The target is a winged helix-turn-helix domain-containing protein from Blautia.

Target sequence: MDKTLLKEQEPMRIGELYIQSEQHKVLKRDQEVRLTNIEFRILYVLALHQGSILSKEQIYNFVWNGEYLRDDSNITSHIRRLRKKIEDDPSRPEYIQTVRGVGYRMNMVKKE

Starting binder: SPEEAAELRRQIRELTRLARTYQIIIAYLQRRAAAAGGAERRAIKKRLNDAQYDYIYILYLIFRLEQRLAAQ

Predicted complex (target, then binder):
């Protein structure tokens, strides 16, 4: 098994979020934001595909890999909780955008 | 170029095979975690979590290569 492509995952910086891929942690304005495992997986996959719309099914397949048997499979609820933790105003999100009828996208947040 | 497209397809096949291996590993670790308790369960869940992140990243790499192939 060739793991050389997996060894060096650099941190991702999106606006005020600093996503530590190797540590599975996120900082907002240098303060750690405690996320559940599911919340971080959703954040991670959206950040990796920043700018691209991922459908609920795509997020589901990336994040759960067939392991879902309970309310863990409710992506909308997890995104709501994630927004409450990382958005300044969850009702007007800057990071995780809903594209109605299509899915979700990590917005191209301008860095200052 | 035909040569470039062939190489991209080869890489996609290799990563797809790797993704399938990770699915097998993840399914195995899920079963072990369900049967374990205490410190053993926590250790298995850490390995499971790490494998799931690797799987997410492998799928992202495949996505990137498919985009490059489509741009040929």
């Amino acid at each position: 098994m060739d793991k050389t492509l997996l060894k060096e995952q650099e941190p991702m910086r999106i606006g005020e979020l600093y996503i530590q891929s190797e540590q599975h942690k996120v900082l907002k304005r240098d303060q750690e934001v405690r996320l559940t495992n599911i919340e971080f997986r959703i954040l991670y996959v959206l950040a990796l595909h920043q700018g691209s719309i991922l459908s609920k099914e795509q997020i589901y397949n990336f994040v759960w890999n067939g392991e879902y048997l309970r309310d863990d499979s409710n992506i909308t609820s997890h995104i709501r909780r994630l927004r409450k933790k990382i958005e300044d105003d969850p009702s007007r999100p800057e990071y995780i955008q809903t594209v109605r009828g299509v899915g979700y996208r990590m917005n191209m947040v301008k860095k200052e | 170029s035909p040569e470039e497209a062939a190489e991209l397809r080869r890489q996609i096949r290799e990563l797809t095979r790797l993704a399938r291996t990770y699915q097998i590993i993840i399914a195995y670790l899920q079963r072990r975690a369900a049967a374990a308790g205490g410190a053993e369960r926590r250790a298995i869940k850490k390995r499971l979590n790490d494998a799931q992140y690797d799987y997410i990243y492998i799928l992202y790499l495949i996505f990137r290569l498919e985009q490059r192939l489509a741009a040929q």

Every structure here, and every gain, loss or lack of change in binding, is computed rather than measured.

## Design 1: positions 56 and 57

The binder's Ile56 rests against target Arg41, Tyr44 and Val45, and its Tyr57 against target Leu6, Gln9 and Leu48. How do the mutations Ile56 to Val and Tyr57 to Leu affect the bound state?

It is predicted to be greatly destabilised, and no reliable binding arrangement emerges. Shrinking both side chains may leave the largely hydrophobic surface poorly covered.

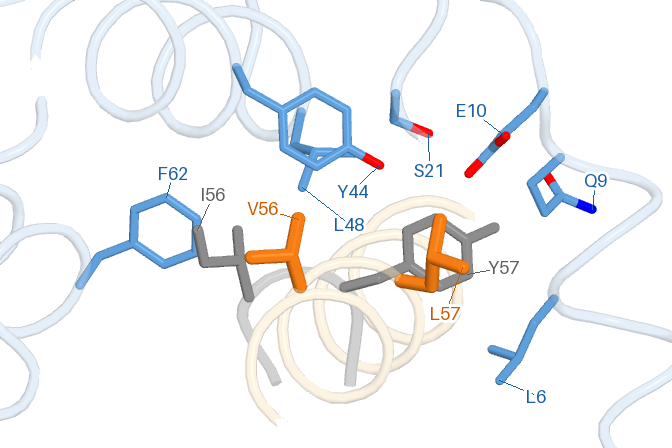
Ile56 to Val and Tyr57 to Leu near target Tyr44 and Leu48, with old side chains gray, new ones orange and target residues blue. The close-ups each come from a single predicted structure, whose polar contacts are dashed; only those that persist from model to model count as bonds in the text.

## Design 2: positions 22, 30, 48 and 58

Binder Tyr22 contacts target Met1 and Leu6, Ile58 also meets Leu6, Gln30 grazes target Glu67, and binder Leu48 has no regular partner. If we introduce Tyr22 to Asp, Gln30 to Lys, Leu48 to Phe and Ile58 to Val, does binding go down?

Yes, predicted binding drops sharply, leaving the binder's placement uncertain. Poorer cover for target Leu6 is one possible cause.

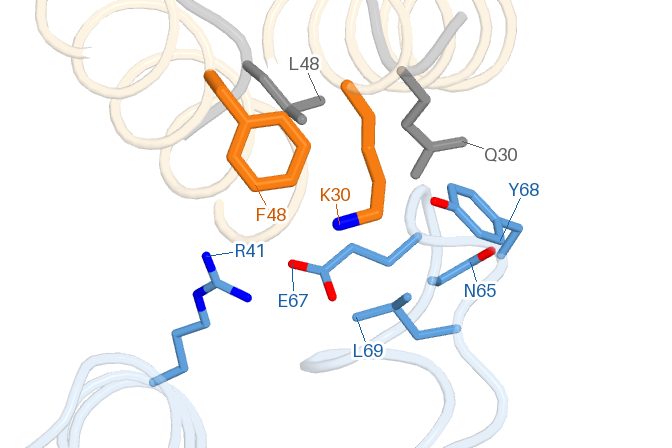
Gln30 to Lys and Leu48 to Phe, with target Arg41, Asn65 and Glu67.

## Design 3: positions 53 and 56

Binder Tyr53 lies against target His24, Phe40, Arg41 and Tyr44, beside binder Ile56. With Tyr53 to Val and Ile56 to Val, does the variant bind more tightly than the starting sequence?

Yes, it is predicted to, and it becomes the parent sequence for further mutations. Val53 keeps the tyrosine's partners, while Val56 holds Tyr44 and Val45. Binder Asn49 gains contacts with target His24 and Asn37, and binder Leu15 reaches target Leu5, suggesting that less bulk lets the helices settle closer.

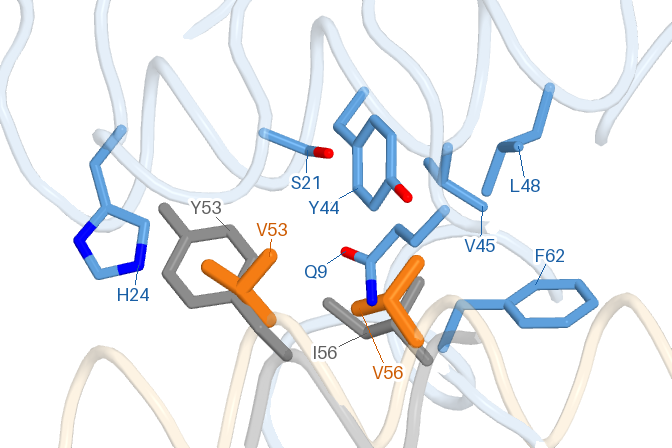
Tyr53 to Val and Ile56 to Val, with target His24, Tyr44 and Val45.

## Design 4: positions 50, 53 and 58

Binder Asp50 hydrogen-bonds to target His24, Val53 sits between target His24 and Tyr44, and Ile58 touches target Leu6. Assume Asp50 to Gln, Val53 to Ala and Ile58 to Phe. Is binding predicted to drop?

Yes, steeply, and the complex cannot be modelled with confidence. Alanine may be too small here, though the other mutations could equally be responsible.

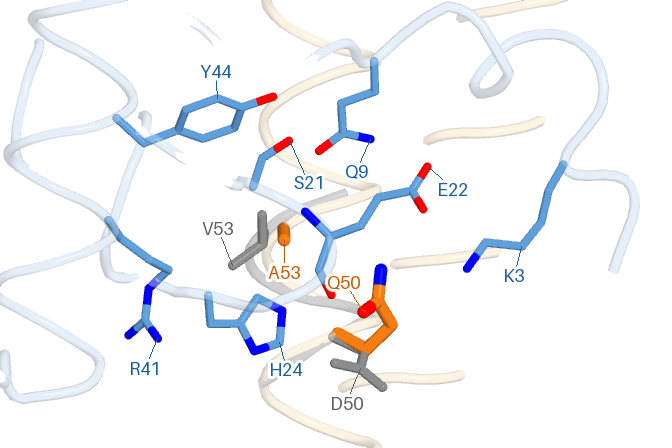
Val53 to Ala and Asp50 to Gln, laid onto the earlier design's pose, with target His24, Arg41 and Tyr44.

## Design 5: position 63

Binder Phe63 leans on target His49. What is the effect of Phe63 to Val?

It is unfavourable: predicted binding suffers. Valine makes no lasting contact, probably because it is too short to reach His49, and binder Asp54 also loses target Leu6.

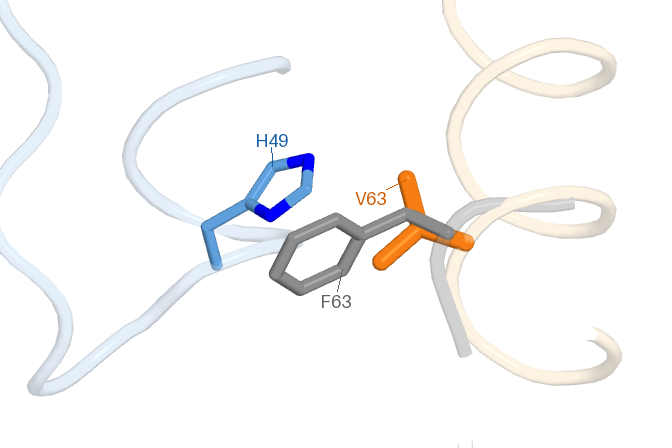
Phe63 to Val, with target His49.

## Design 6: positions 60 and 63

Binder Tyr60 contacts target Leu48 and His49, sharing the histidine with Phe63. Is binding lower or higher after Tyr60 to Ser and Phe63 to Met?

Higher, by prediction, so both mutations enter the parent sequence. Ser60 keeps both partners and hydrogen-bonds to His49, while flexible Met63 spans His49 and target Phe62. Binder Arg64 also gains a hydrogen bond to the backbone of target Leu48, perhaps because removing the rings allows a closer approach.

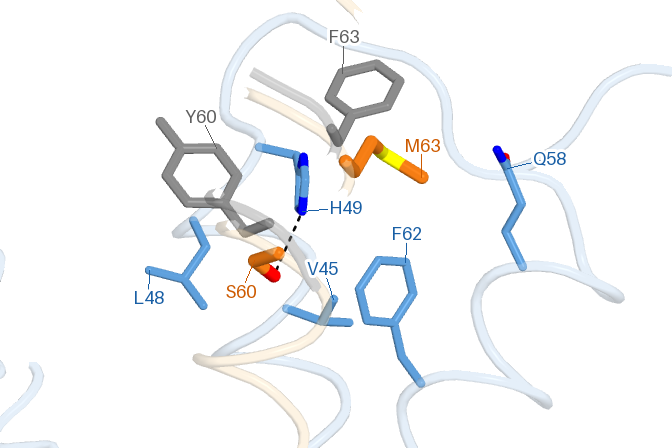
Tyr60 to Ser and Phe63 to Met, with target Leu48, His49 and Phe62.

## Design 7: positions 23, 55 and 59

Binder Gln23 brushes target Asn65, Tyr55 hydrogen-bonds to it, and Leu59 meets target Phe62. What do Gln23 to Lys, Tyr55 to Trp and Leu59 to Ala do to the bound state?

They are predicted to stabilise it, and all are kept. Trp55 lies against Asn65 and hydrogen-bonds to the Phe62 backbone. Ala59 still touches Phe62, possibly making room for the larger ring, while Lys23 only skims Asn65 and target Glu67.

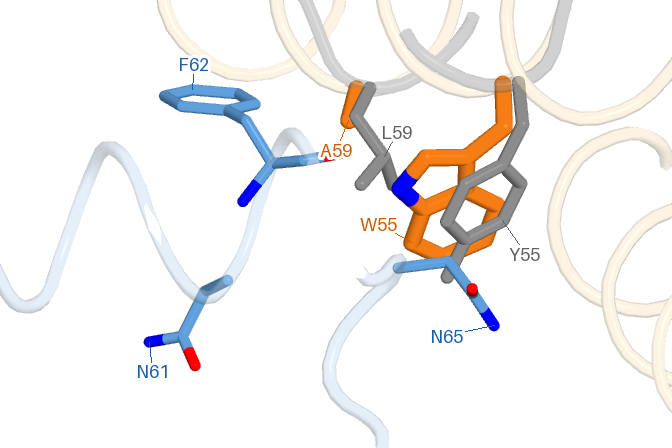
Tyr55 to Trp and Leu59 to Ala, with target Phe62 and Asn65.

## Design 8: position 60

Binder Ser60 touches target Leu48 and hydrogen-bonds to target His49. If we introduce Ser60 to Asp, does binding go down?

Yes, the predicted drop is large. Aspartate keeps these contacts, although binder Tyr57 loses Leu48. The likely cost is burying a negative charge beside a hydrophobic side chain.

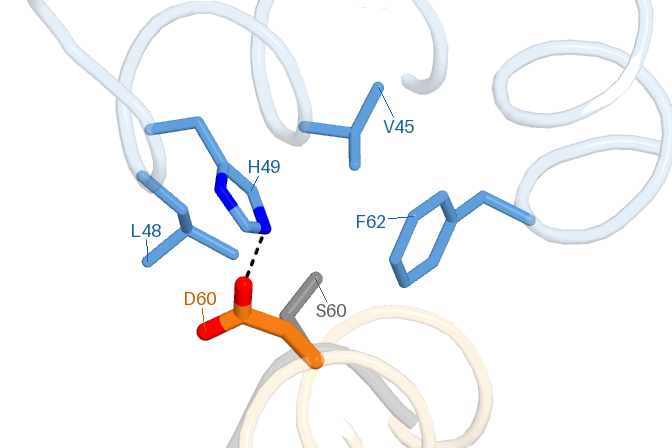
Ser60 to Asp, with target Leu48 and His49.

## Design 9: positions 52 and 56

Binder Gln52 hydrogen-bonds to target Arg41, and Val56 nestles against target Arg41, Tyr44 and Val45. Do Gln52 to Glu and Val56 to Ala give tighter binding than the parent sequence?

No, the modelled binding is much weaker. Glu52 forms a salt bridge with Arg41, but Ala56 loses its usual partners. The new charge pair probably cannot make up for a gap in the hydrophobic centre.

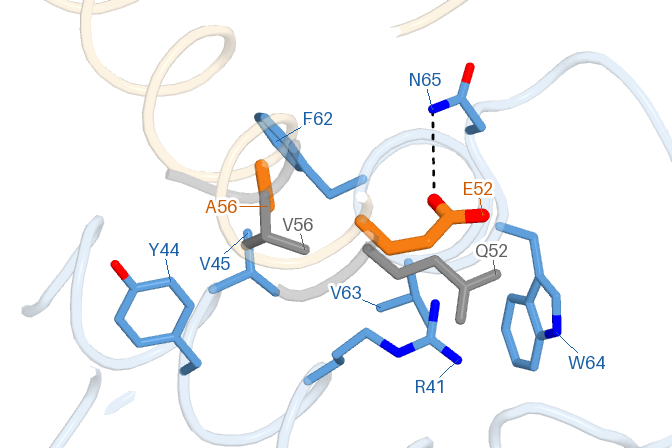
Val56 to Ala and Gln52 to Glu, with target Arg41, Tyr44 and Val45.

## Design 10: positions 23 and 64

Binder Lys23 lies loosely by target Asn65 and Glu67, and Arg64 hydrogen-bonds to the target's Leu48 backbone. Suppose we make Lys23 to Tyr and Arg64 to Glu. Is binding predicted to drop?

Yes, by a wide margin. Tyr23 makes only glancing contacts, and binder Trp55 loses its hydrogen bond. Glu64 loses contact, plausibly because a carboxylate cannot donate a hydrogen bond to a backbone carbonyl.

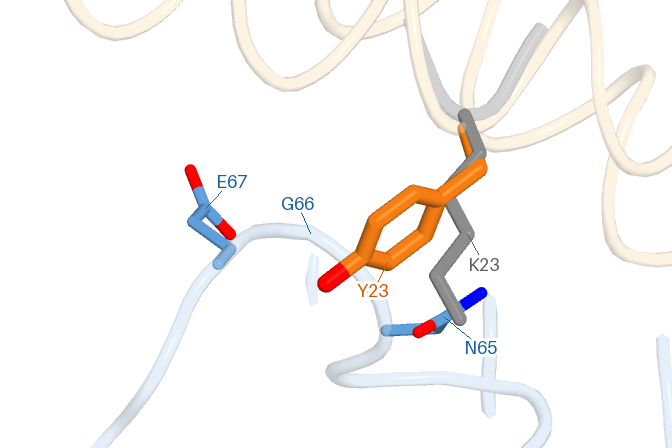
Lys23 to Tyr, with target Asn65, Gly66 and Glu67.

## Design 11: positions 50, 52, 54 and 60

Binder Asp50, Gln52 and Ser60 hydrogen-bond to target His24, Arg41 and His49 respectively, and Asp54 touches target Leu6. What is the effect of Asp50 to Ser, Gln52 to Ala, Asp54 to Ser and Ser60 to Ala?

Predicted binding suffers badly. Those hydrogen bonds vanish and contact with Leu6 thins, apparently outweighing binder Gln30's new contacts with target Gly66 and Glu67.

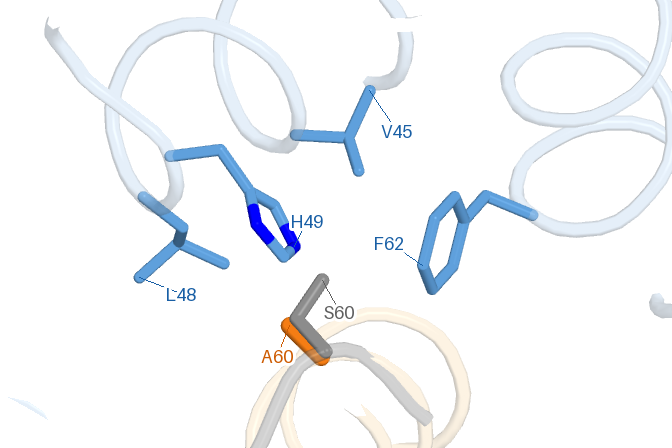
Ser60 to Ala, with target Leu48 and His49.

## Design 12: positions 52 and 55

Binder Gln52 hydrogen-bonds to target Arg41, and Trp55 to the target's Phe62 backbone. Is binding lower or higher after Gln52 to Ile and Trp55 to Phe?

It is predicted to be lower. Ile52 touches Arg41 and Phe55 touches target Asn65, but neither side chain can hydrogen-bond, which may explain the loss. Binder Val56 also slips off Arg41.

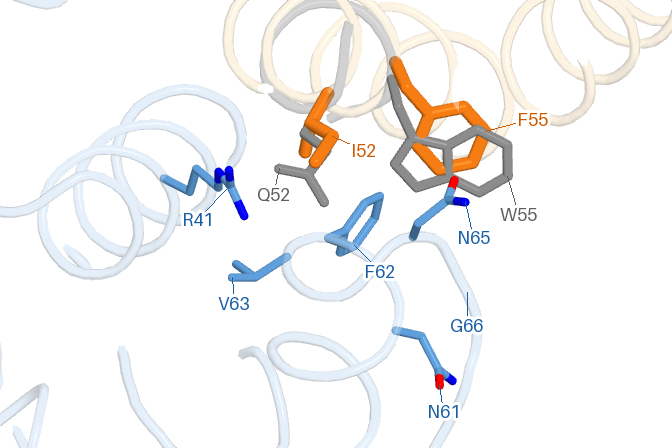
Trp55 to Phe and Gln52 to Ile, with target Arg41, Phe62 and Asn65.

## Design 13: position 30

Binder Gln30 has no consistent partner in the parent sequence. How does Gln30 to Lys affect the bound state?

It is predicted to stabilise it, and is carried forward. Lys30 forms a salt bridge with target Glu67, the likely source of the gain. Binder Gln52 adds hydrogen bonds to target Asn65, although Trp55 loses its bond to Phe62. This mutation was also in design 2, a reminder that a poor combination can hide a useful change.

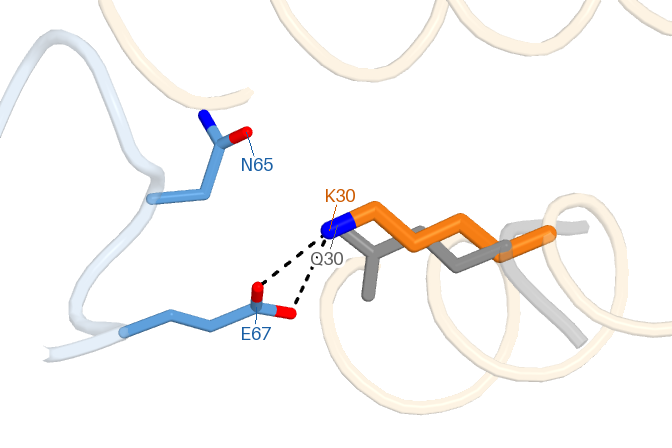
Gln30 to Lys, with target Asn65 and Glu67.

## Design 14: positions 1, 54, 64 and 66

Binder Asp54 now only brushes target Leu6 and Gln9, and Arg64 only brushes target Leu48 and His49. Binder Ser1 and Glu66 have no regular partners. If we introduce Ser1 to Gly, Asp54 to Lys, Arg64 to Lys and Glu66 to Lys, does binding go down?

No, predicted binding goes up, giving a new parent sequence. Lys54 forms a salt bridge with target Glu22, while Lys64 hydrogen-bonds to the Leu48 backbone and meets His49. These seem the likeliest contributors, as Gly1 and Lys66 stay clear of the target.

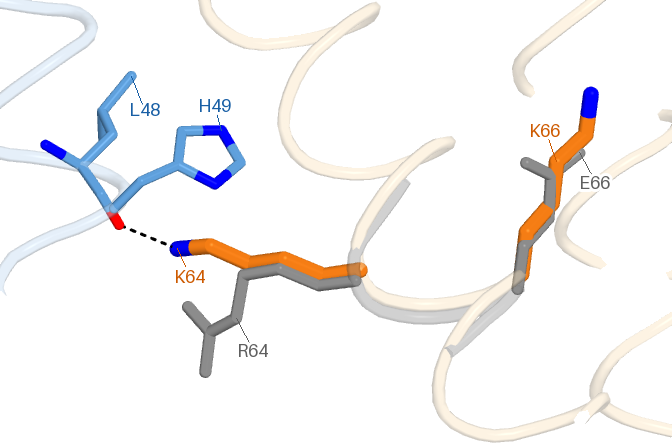
Arg64 to Lys and Glu66 to Lys, with target Leu48 and His49.

## Design 15: positions 7, 49 and 55

Binder Asn49 hydrogen-bonds to target His24, Asn37 and Arg41, Trp55 covers target Phe62, Asn65 and Gly66, and Glu7 has no partner. Do Glu7 to Asn, Asn49 to Met and Trp55 to Phe tighten binding?

No, predicted binding is about as tight, and the parent sequence stays. Met49 trades hydrogen bonds for packing against His24, Asn37 and target Phe40, while Phe55 keeps only Asn65. New packing may offset the lost polar contacts, which include binder Lys30's salt bridge.

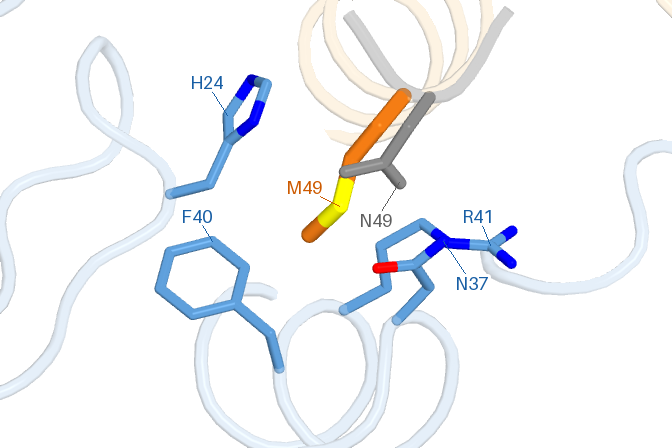
Asn49 to Met, with target His24, Asn37, Phe40 and Arg41.

## Design 16: positions 49 and 63

Binder Asn49 again starts bonded to target His24, Asn37 and Arg41, and Met63 spans target His49 and Phe62. Assume Asn49 to His and Met63 to Thr. Is binding predicted to drop?

Yes, severely. The new histidine hydrogen-bonds only to Arg41, Thr63 loses Phe62, and binder Lys23, Trp55 and Lys64 also shed contacts. As with valine, a short branched residue at 63 may lack reach.

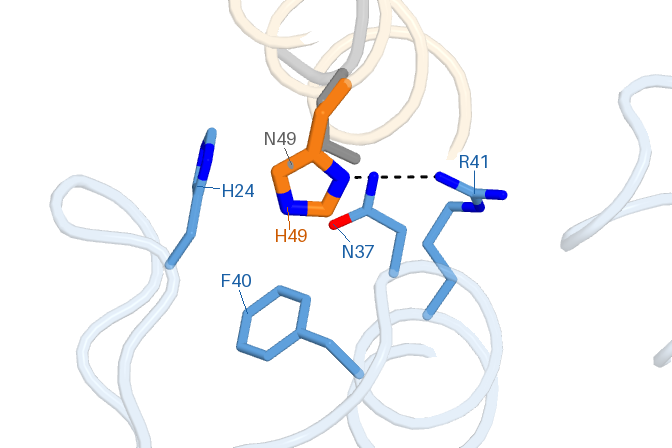
Asn49 to His, with target His24, Asn37 and Arg41.

## Design 17: positions 23, 49, 52 and 54

Binder Lys23 hydrogen-bonds to the target's Gly66 backbone, Asn49 and Gln52 both engage target Arg41, and Lys54 pairs with target Glu22. What is the effect of Lys23 to Glu, Asn49 to Tyr, Gln52 to Ala and Lys54 to Met?

It is predicted to be strongly unfavourable, with no dependable bound structure. Disrupting so many polar contacts together is the probable cause.

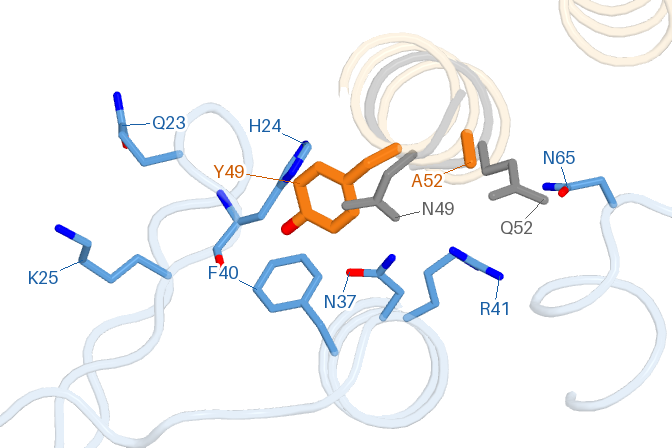
Asn49 to Tyr and Gln52 to Ala, laid onto the earlier design's pose, with target His24, Asn37, Arg41 and Asn65.

## Design 18: position 14

Binder Glu14 touches target Leu5. Is binding lower or higher after Glu14 to Arg?

Neither: the prediction is essentially the same, and the parent sequence is retained. Arg14 loses the contact, suggesting that it contributes little.

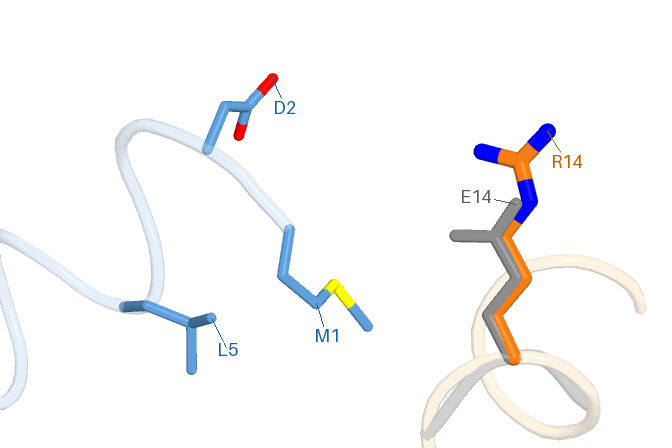
Glu14 to Arg, with target Met1, Asp2 and Leu5.

## Design 19: positions 11 and 64

Binder Gln11 has no regular partner, while Lys64 engages target Leu48 and His49. How do Gln11 to Met and Lys64 to Pro affect the bound state?

They are predicted to destabilise it. Neither new residue holds the target, and proline, besides losing lysine's contacts, may distort the helix.

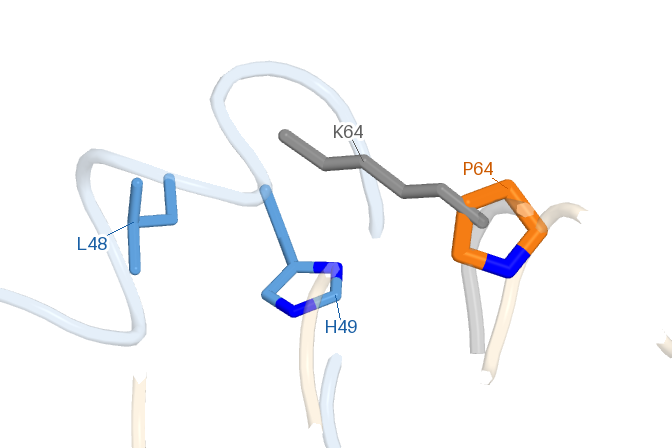
Lys64 to Pro, with target Leu48 and His49.

## What the predictions favor

Design 14 is the best overall, with a confidently modelled interface and far better predicted binding than the start.

Final binder: GPEEAAELRRQIRELTRLARTYKIIIAYLKRRAAAAGGAERRAIKKRLNDAQVKWVYIASLIMKLKQRLAAQ

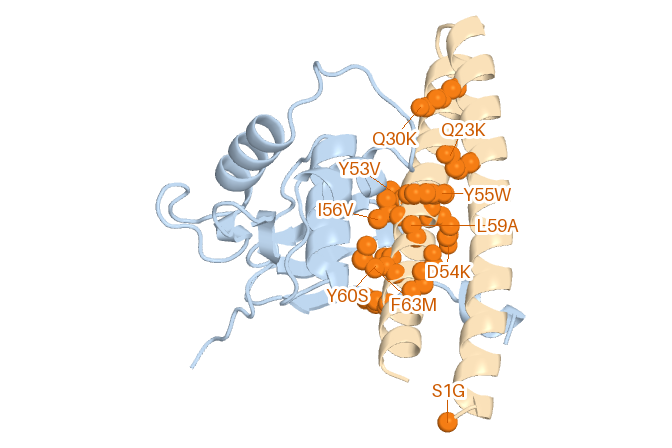
The final complex, with the target pale blue, the binder pale orange and side chains that differ from the start as orange spheres.

The binder's second helix carries most of the interface. The predictions favor compact hydrophobic residues, valine here, at 53 and 56 against the target surface around Tyr44, with Tyr57 alongside. They also favor serine at 60 and a long side chain such as methionine at 63, both meeting target His49. Trp55 and Ala59 cover target Phe62, although phenylalanine at 55 is tolerated in one combination.

Around this centre, binder Asn49, Asp50 and Gln52 hydrogen-bond to the patch formed by target His24, Asn37 and Arg41, and methionine can also serve at 49. Binder lysines at 30 and 54 pair with target Glu67 and Glu22, while those at 23 and 64 reach the target's backbone.

The clearest changes to avoid are aspartate at 60 and valine at 63, each tested alone. Alanine at 53 or 56, loss of Gln52, and glutamate or proline at 64 also accompany weaker predicted binding, though always alongside other mutations.